# Designing a minibinder for a NUDIX hydrolase

The target is a NUDIX hydrolase from a Candidatus Saccharibacteria bacterium.

Target sequence: MATAARAIILQDNKILVMRRNKQSGDYYTLVGGRIQDGESPEEGLVREVKEETGLDVTSAQLVFTEEHRAPYNEQLIFLCEIIPREDVALQEYSEEAALNRHDFSIHEPLWVPVRAFSQLPFRTPQLQAAITKALSRGFPDNPIKL

Starting binder sequence: MRFALVLFIIELYPKNGLEFDPESRKLLDDFIDMQEFPGEYSFEDWENMIEKLEEFLEQAAGYLSPEEVEEFRRRLKEFREEYEEANQ

In silico complex, binder last:
């Protein structure tokens, strides 16, 4: 069973996203990735956020889950707090940075104004809608299955 | 780790003076996407991708050293085994 963890990170009225550039066009995702064997979901989240942005996650609260097709079953979506920092970049040791250097499937972390989030070409529209709603009404105390 | 096979392939071509044609580039971009969003792809999509990567190896083999061909085969076999274990 494969599980991924994704991070919702807010700072200064902006939300952190990953821009993906492919020949078919750009789209956006949350930062995050697959949890490795032997990691808790939170450990995998912290590692992926560090690799993809350089940010240090200080707390994580599960707010959404999203089921996918077996065997690649589940996305866990965490609302995260960070040590405040504006500059984000793929860390040089990341596999995503290696892909960028070869000009394959460009990955670029960046901050987007919260008010612009709902208009992004987001990879997962159901998650985008849930986040947009939570940005205006508050995030749930207990995780919501999407 | 999750992109180990695709990065091996991407780095192998320039090392041997080869370039990716547009079809090969698209194949590798699709493979990258499948590794990032595996749950968005069907069992058939995964079987088709593995078959295409095997064909890609066979087409490239004549331009690679014997050691590189064996390494490519080994990595592809490992990837197929990981995929088959995940489907159990």
């Amino acid at each position: 069973m494969a599980t991924a963890a994704r991070a919702i990170i807010l700072q200064d009225n902006k939300i952190l996203v990953m821009r993906r550039n492919k020949q078919s066009g750009d789209y956006y995702t949350l930062v995050g990735g697959r949890i490795q064997d032997g990691e808790s979901p939170e450990e995998g989240l912290v590692r992926e956020v560090k690799e993809e942005t350089g940010l240090d996650v200080t707390s994580a609260q599960l707010v959404f889950t999203e089921e996918h097709r077996a065997p690649y079953n589940e996305q866990l979506i965490f609302l995260c707090e960070i040590i405040p920092r504006e500059d984000v970049a793929l860390q040089e040791y990341s596999e995503e940075a290696a892909l960028n250097r070869h000009d394959f499937s460009i990955h670029e972390p960046l901050w987007v104004p919260v008010r612009a989030f709902s208009q992004l070409p987001f990879r997962t529209p159901q998650l985008q809608a849930a986040i947009t709603k939570a940005l205006s009404r508050g995030f749930p105390d207990n995780p919501i299955k999407l | 780790m999750r992109f180990a096979l695709v990065l091996f392939i991407i780095e192998l071509y320039p090392k041997n003076g080869l370039e990716f044609d547009p079809e090969s580039r698209k194949l590798l971009d699709d493979f990258i996407d499948m590794q990032e969003f595996p749950g968005e792809y069907s069992f058939e999509d995964w079987e088709n991708m593995i078959e295409k990567l095997e064909e890609f190896l066979e087409q490239a083999a004549g331009y690679l050293s014997p050691e590189e061909v064996e390494e490519f085969r080994r990595r592809l076999k490992e990837f197929r085994e990981e995929y088959e274990e995940a489907n159990q």

Every structure and outcome here comes from computational prediction, not from an experiment.

## Glu11→Asp and Asp33→Pro

What happens when the binder takes Glu11→Asp in helix 1 and Asp33→Pro in helix 2? Predicted affinity is lower, and the binder cannot be placed reliably. In the starting design, our first template, Glu11 rests against the target's His102, while Asp33 forms salt bridges with its Lys22 and Arg123 and a hydrogen bond with Tyr27. Proline lacks that charge and can distort a helix, though the shorter reach at position 11 may matter too.

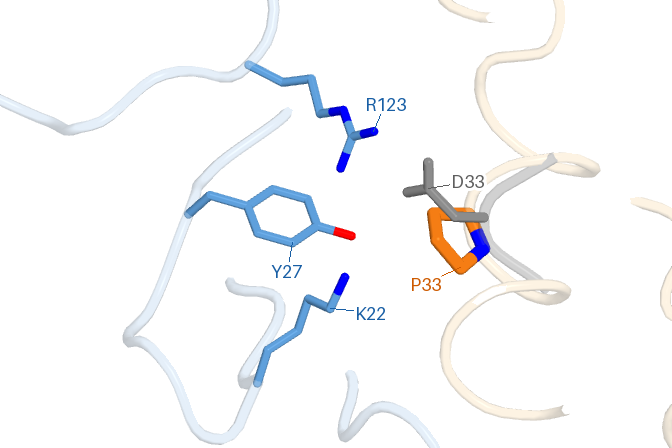
Asp33→Pro near Lys22, Tyr27 and Arg123, with the old side chain in gray, the new in orange and target residues in blue. Here and below, any dashes link polar atoms that lie close in one sampled model; the text counts only contacts that most of the models share.

## Ile10→Trp and Tyr83→Thr

How does the binder respond to Ile10→Trp in helix 1 with Tyr83→Thr in helix 4? It underperforms badly in silico, leaving no dependable model of the complex. Ile10 sits against the target's His102 and Phe104, where tryptophan may be too bulky. Tyr83 only grazes the target's Tyr72, but its replacement could share the blame.

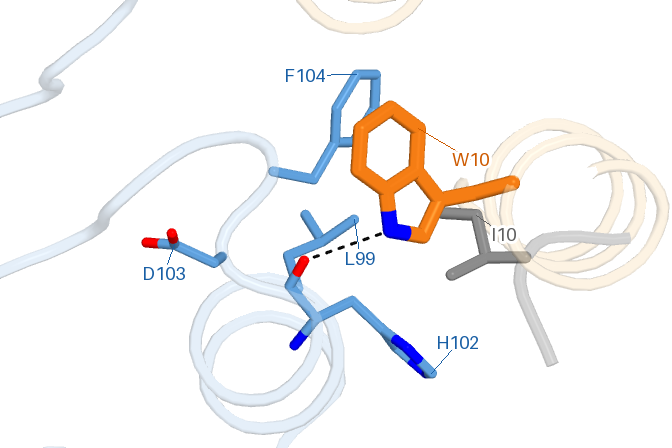
Ile10→Trp with the target's Leu99, His102, Asp103 and Phe104.

## Asp29→Thr and Glu40→Leu

What comes of removing negative charge through Asp29→Thr and Glu40→Leu? Predicted affinity hardly moves, so the template stays. Asp29's hydrogen bond to the target's Ser105 gives way to one from threonine to the Phe104 backbone. In the binder's central loop, leucine trades a salt bridge with the target's Arg123 for packing against Arg123 and His68. The gains may offset the losses.

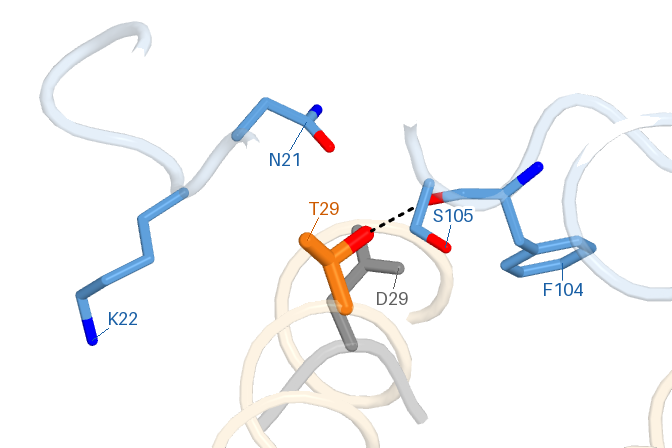
Asp29→Thr with the target's Asn21, Lys22, Phe104 and Ser105.

## Leu7→His and Arg25→Lys

Where do Leu7→His in helix 1 and Arg25→Lys in helix 2 lead? The predicted effect is negative, and the binding position becomes uncertain. Leu7 nestles against Glu95, Ala98 and Leu99 on a target helix, a patch that probably suits polar histidine less well. Arg25 hydrogen-bonds to the target's Asp103 backbone and lies against Phe104, a role lysine may not fill without the flat guanidinium group.

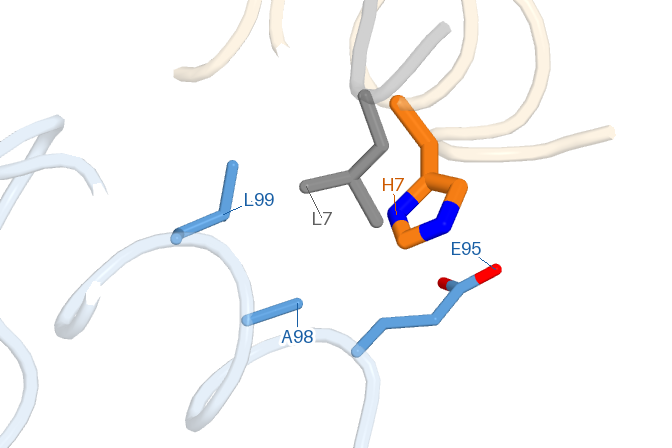
Leu7→His with the target's Glu95, Ala98 and Leu99.

## Pro14→Ala and Ala86→Leu

What follows from Pro14→Ala in helix 1 and Ala86→Leu in helix 4? The pair outperforms the template in silico and is carried forward. Ala86 touched the target's Pro71, and the longer leucine also reaches Tyr72. The binder's Gly39 gains a backbone hydrogen bond with Arg69 in that same target loop. Ala14 just brushes the target's His102, where proline had no steady contact, but may suit its helix better. Either substitution could be responsible.

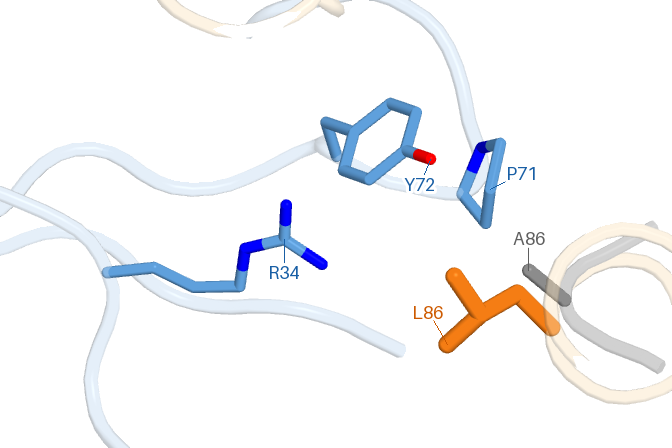
Ala86→Leu with the target's Arg34, Pro71 and Tyr72.

## Arg25→Leu and Pro38→Phe

How do the hydrophobic substitutions Arg25→Leu and Pro38→Phe fare? This variant is expected to be a weaker binder. Leu25 still meets the target's Phe104, but its side chain cannot hydrogen-bond to Asp103. Phe38 leaves proline's partner, the target's Tyr72, for Ala2, Ala4 and Arg34, and the binder's Gly39 shifts its bond from Arg69 to His68. The new packing apparently does not repay the losses.

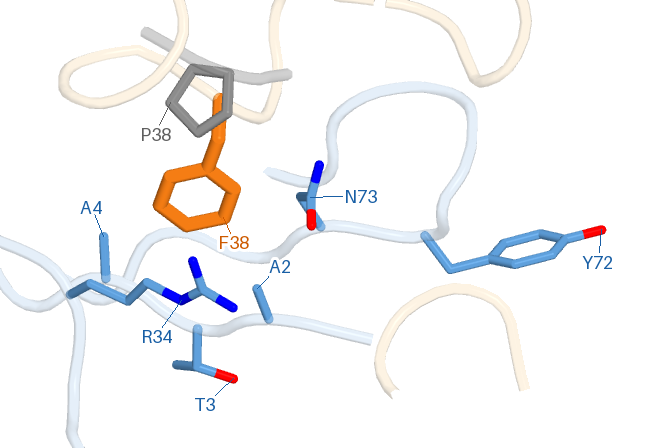
Pro38→Phe with target residues including Ala2, Ala4, Arg34 and Tyr72.

## Glu40→Arg and Trp46→His

What if Glu40→Arg reverses a charge while Trp46→His shrinks a ring in helix 3? The predicted effect is neutral, and neither is kept. Arg40 replaces the salt bridge to the target's Arg123 with a like-charge approach, but hydrogen-bonds to His68. His46 loses tryptophan's contact with the target's Tyr72. A new salt bridge from the binder's Arg2 to the target's Glu48 may help compensate.

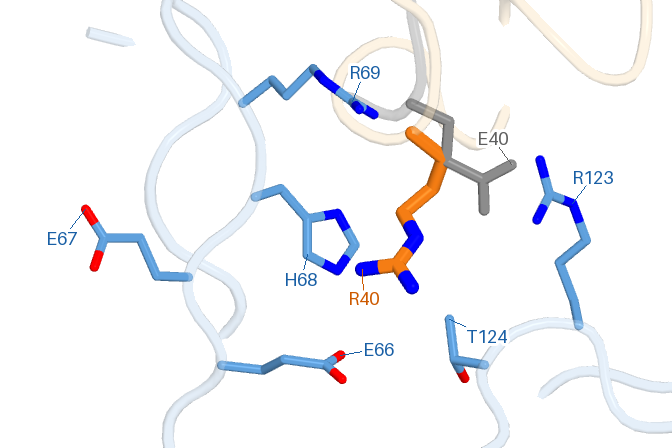
Glu40→Arg with target residues including His68, Arg69 and Arg123.

## Glu11→Tyr and Arg25→Asn

What is the effect of Glu11→Tyr together with Arg25→Asn? Predicted affinity is much lower, and no trustworthy placement emerges. Tyrosine may crowd the target's His102, while asparagine is probably too short to copy arginine's contacts with Asp103 and Phe104.

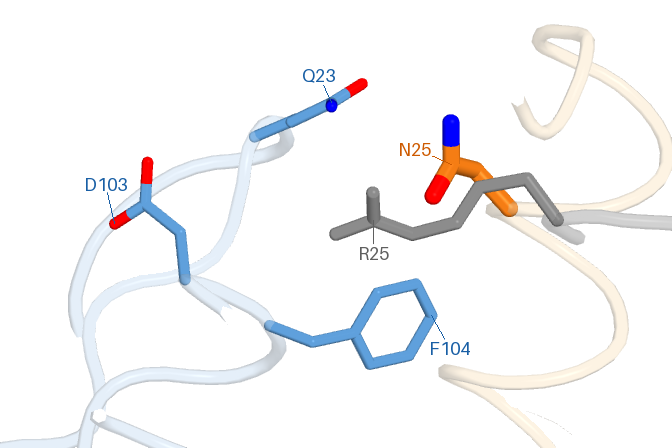
Arg25→Asn with the target's Gln23, Asp103 and Phe104.

## Phe37→Gly and Tyr83→His

Does anything change with Phe37→Gly in the central loop and Tyr83→His in helix 4? In silico the variant is about level with the template, which stays. Phe37 lay against the target's Tyr27, Thr29 and Arg123, whereas glycine only skims Arg6 and Arg123. Meanwhile His83 settles against the target's Pro71, and the binder's Asp33 gains a salt bridge with Arg20. The ring at position 37 seems dispensable, at least in this pairing.

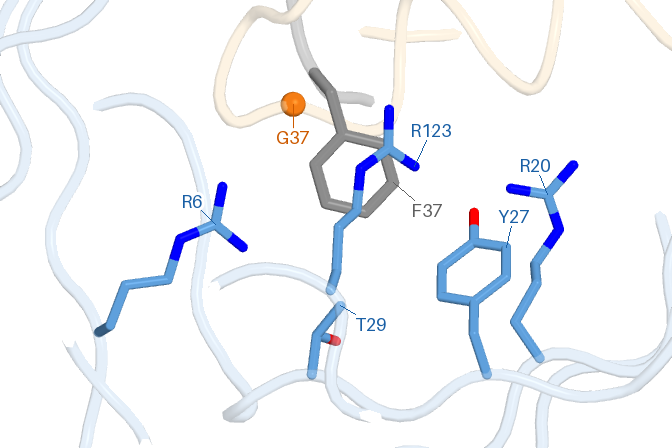
Phe37→Gly with the target's Arg6, Arg20, Tyr27, Thr29 and Arg123.

## Leu7→Glu and Ile32→Val

How does the interface take Leu7→Glu with Ile32→Val? The predicted effect is strongly negative, with no reliable arrangement of the chains. Glutamate would put a negative charge on a largely nonpolar patch beside the target's Glu95. Valine shortens a helix 2 side chain that reached the target's Leu99, Phe104 and Ser105. Both plausibly erode the same hydrophobic region.

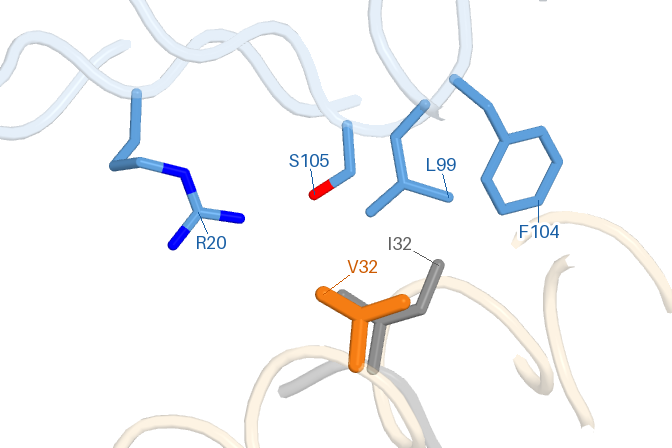
Ile32→Val with the target's Arg20, Leu99, Phe104 and Ser105.

## Phe37→Asn

What does Phe37→Asn do on its own? Predicted affinity is higher, and this becomes the template. Asparagine gives up contact with the target's Thr29, stays against Arg123 and hydrogen-bonds to Tyr27, which phenylalanine could only touch. The credit belongs to this substitution, probably because a small amide suits these polar surroundings.

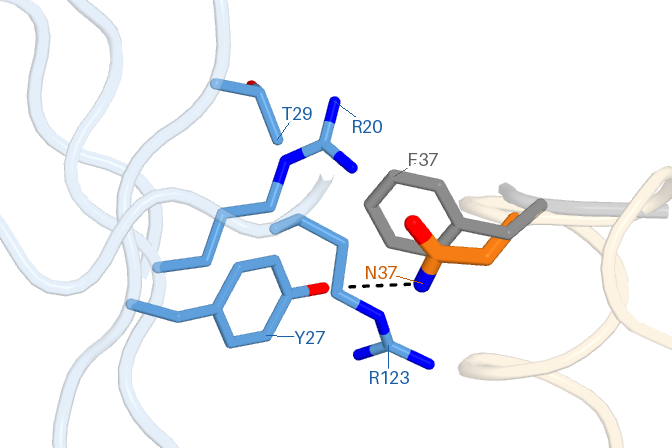
Phe37→Asn with the target's Arg20, Tyr27, Thr29 and Arg123.

## Phe20→Tyr and Asn37→Tyr

What about tyrosines in the binder's loops, through Phe20→Tyr and Asn37→Tyr? The variant underperforms in silico. Tyr20 keeps phenylalanine's contact with the target's Phe104. Tyr37 lies against the target's Thr29, Arg123 and Thr124 but lacks the hydrogen bond to Tyr27. That loss is a likely cause, although the added hydroxyl at position 20 is not ruled out.

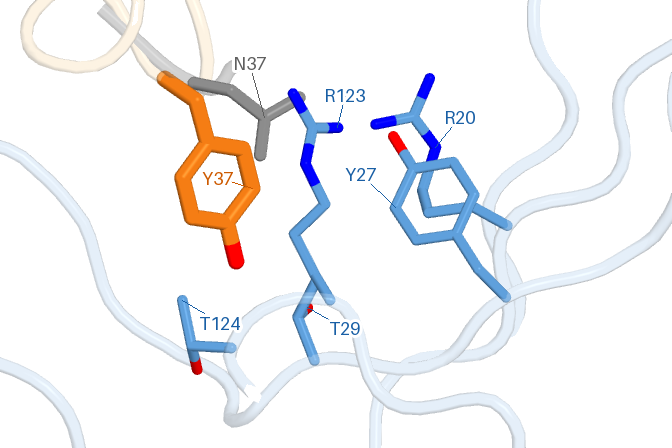
Asn37→Tyr with the target's Arg20, Tyr27, Thr29, Arg123 and Thr124.

## Met1→Gly and Leu28→Ile

Do Met1→Gly at the binder's N-terminus and Leu28→Ile in helix 2 make a difference? The result is expected to be a stronger binder, and both join the template. Gly1 keeps the backbone hydrogen bond to the target's Glu95, and Ile28 meets Phe104 as leucine did. The contacts do not explain the gain.

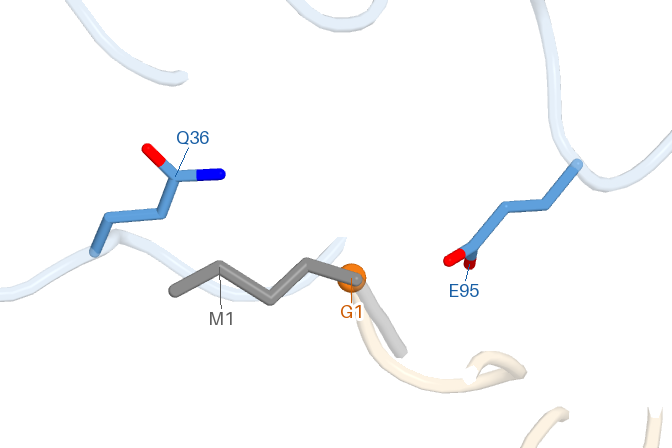
Met1→Gly with the target's Gln36 and Glu95.

## Pro38→Ala and Ser42→Gly

What happens when Pro38→Ala and Ser42→Gly loosen the central loop? Predicted affinity is essentially unchanged, and the template stands. Alanine preserves proline's contact with the target's Tyr72. Serine only grazed the target's Arg69, and glycine is similarly marginal against Arg69, Ala70 and Pro71.

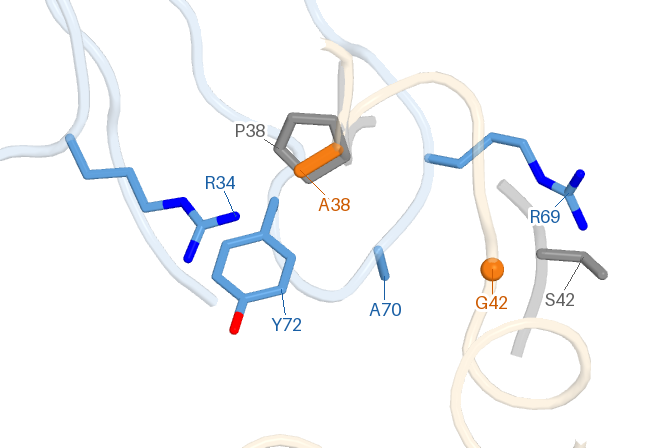
Pro38→Ala and Ser42→Gly with the target's Arg34, Arg69, Ala70 and Tyr72.

## Gly1→Asn and Leu7→His

How does Gly1→Asn combine with Leu7→His? Predicted affinity is far lower. Asn1 retains the backbone bond to the target's Glu95, but His7 touches only Ala98, losing leucine's hold on Glu95 and Leu99. The binder's Ala4 also loses its backbone bond to Glu95. Position 7 is the likelier cause, since every step replacing its leucine has done poorly, though none does so alone.

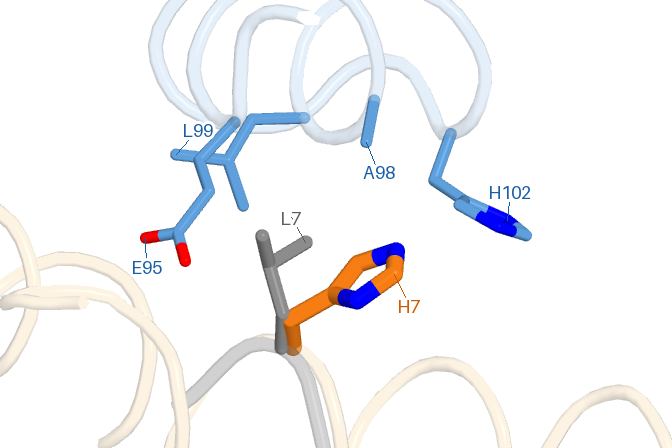
Leu7→His with the target's Glu95, Ala98, Leu99 and His102.

## Pro38→Ala and Asp45→Glu

What if Pro38→Ala is paired with Asp45→Glu in helix 3? The variant roughly matches the template in silico and is set aside. Ala38 again rests on the target's Tyr72. Unlike aspartate, the longer Glu45 forms a salt bridge with the target's Arg69, but ion pairs at an interface's edge often contribute little.

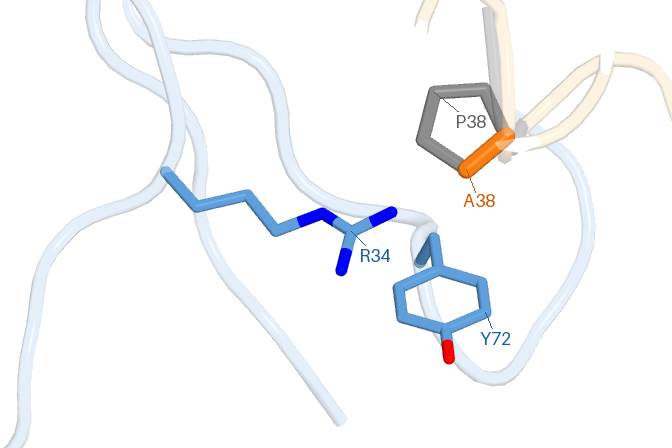
Pro38→Ala with the target's Arg34 and Tyr72.

## Ser42→Gly

How does Ser42→Gly behave alone? The predicted effect is negligible, so serine stays. Glycine again skims the target's Arg69, Ala70 and Pro71. The binder's Phe43 and Asp45 gain contacts with that loop, while its Asn87 leaves Pro71 and its Glu36 loses a hydrogen bond to His107, apparently an even exchange.

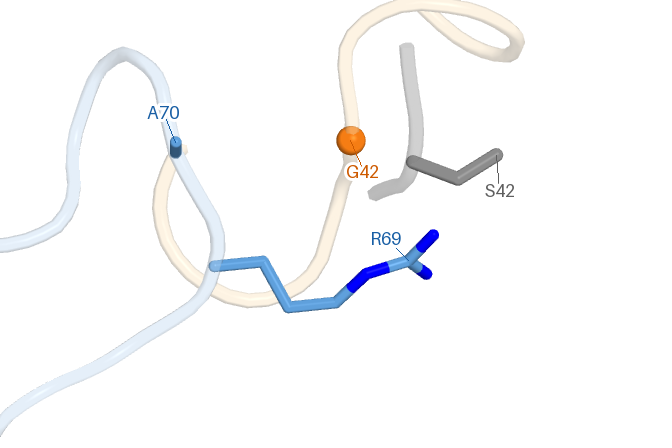
Ser42→Gly with the target's Arg69 and Ala70.

## Arg2→Tyr and Asn87→Lys

What do Arg2→Tyr and Asn87→Lys do at opposite ends of the binder? This design is expected to be a much weaker binder. Arg2 forms salt bridges with the target's Glu48, Glu52 and Glu96, whereas neutral tyrosine loses them and lies against Arg34. Lys87 gives up asparagine's contact with the target's Pro71. The lost charge pairing probably matters more, though this step cannot separate the two.

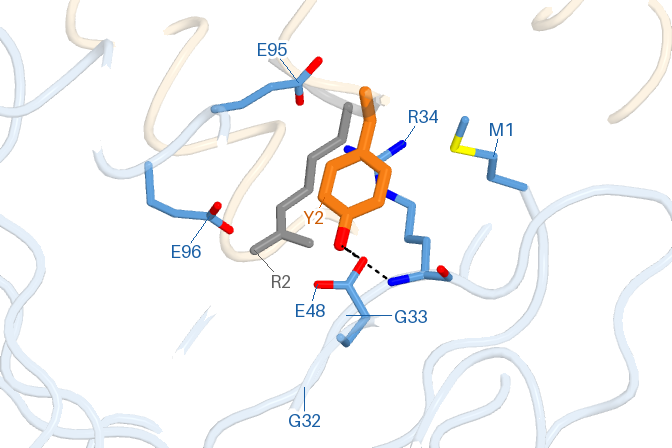
Arg2→Tyr with target residues including Arg34, Glu48, Glu95 and Glu96.

## What this target wants from a binder

The best design carries Met1→Gly, Pro14→Ala, Leu28→Ile, Phe37→Asn and Ala86→Leu. It far outperforms the starting binder in silico, and its interface is modelled with confidence.

Final binder sequence: GRFALVLFIIELYAKNGLEFDPESRKLIDDFIDMQENPGEYSFEDWENMIEKLEEFLEQAAGYLSPEEVEEFRRRLKEFREEYEELNQ

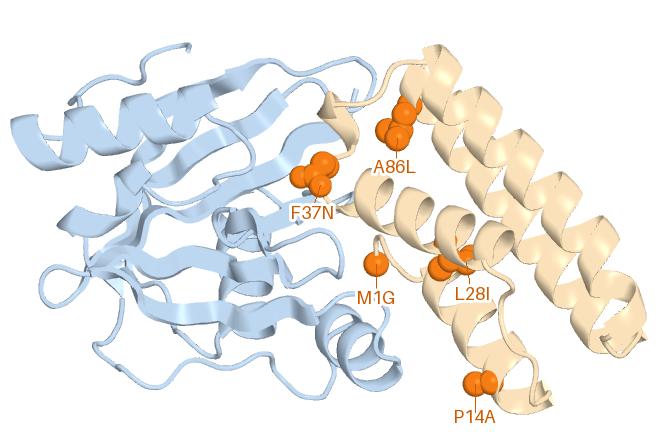
The final complex, with the target in pale blue, the binder in pale orange and side chains that differ from the start as orange spheres.

The predictions favor a positive side chain at binder position 2, facing the target's Glu48, Glu52 and Glu96, with the N-terminal backbone bonded to Glu95. They also favor close hydrophobic packing around the target's Ala98, Leu99, His102 and Phe104, supplied by the binder's Phe3, Leu7, Ile10, Phe20, Ile28 and Ile32. Glu11 and Arg25 flank that patch and appear worth keeping.

The target's Arg20, Lys22, Tyr27 and Arg123 seem to prefer polar partners: acids at binder positions 33 and 36, and a small hydrogen-bonding side chain at 37, the only gain traced to a lone substitution. Its Pro71 and Tyr72 accommodate a larger nonpolar residue such as Leu86. Binder positions 29, 40, 42 and 45 look tolerant of the changes tried.

The predictions disfavor designs with a polar residue at 7, an uncharged one at 2, a replacement for Arg25, proline at 33, or bulky rings at 10, 11 or 38. Because these substitutions always came with a partner, each warning remains an inference.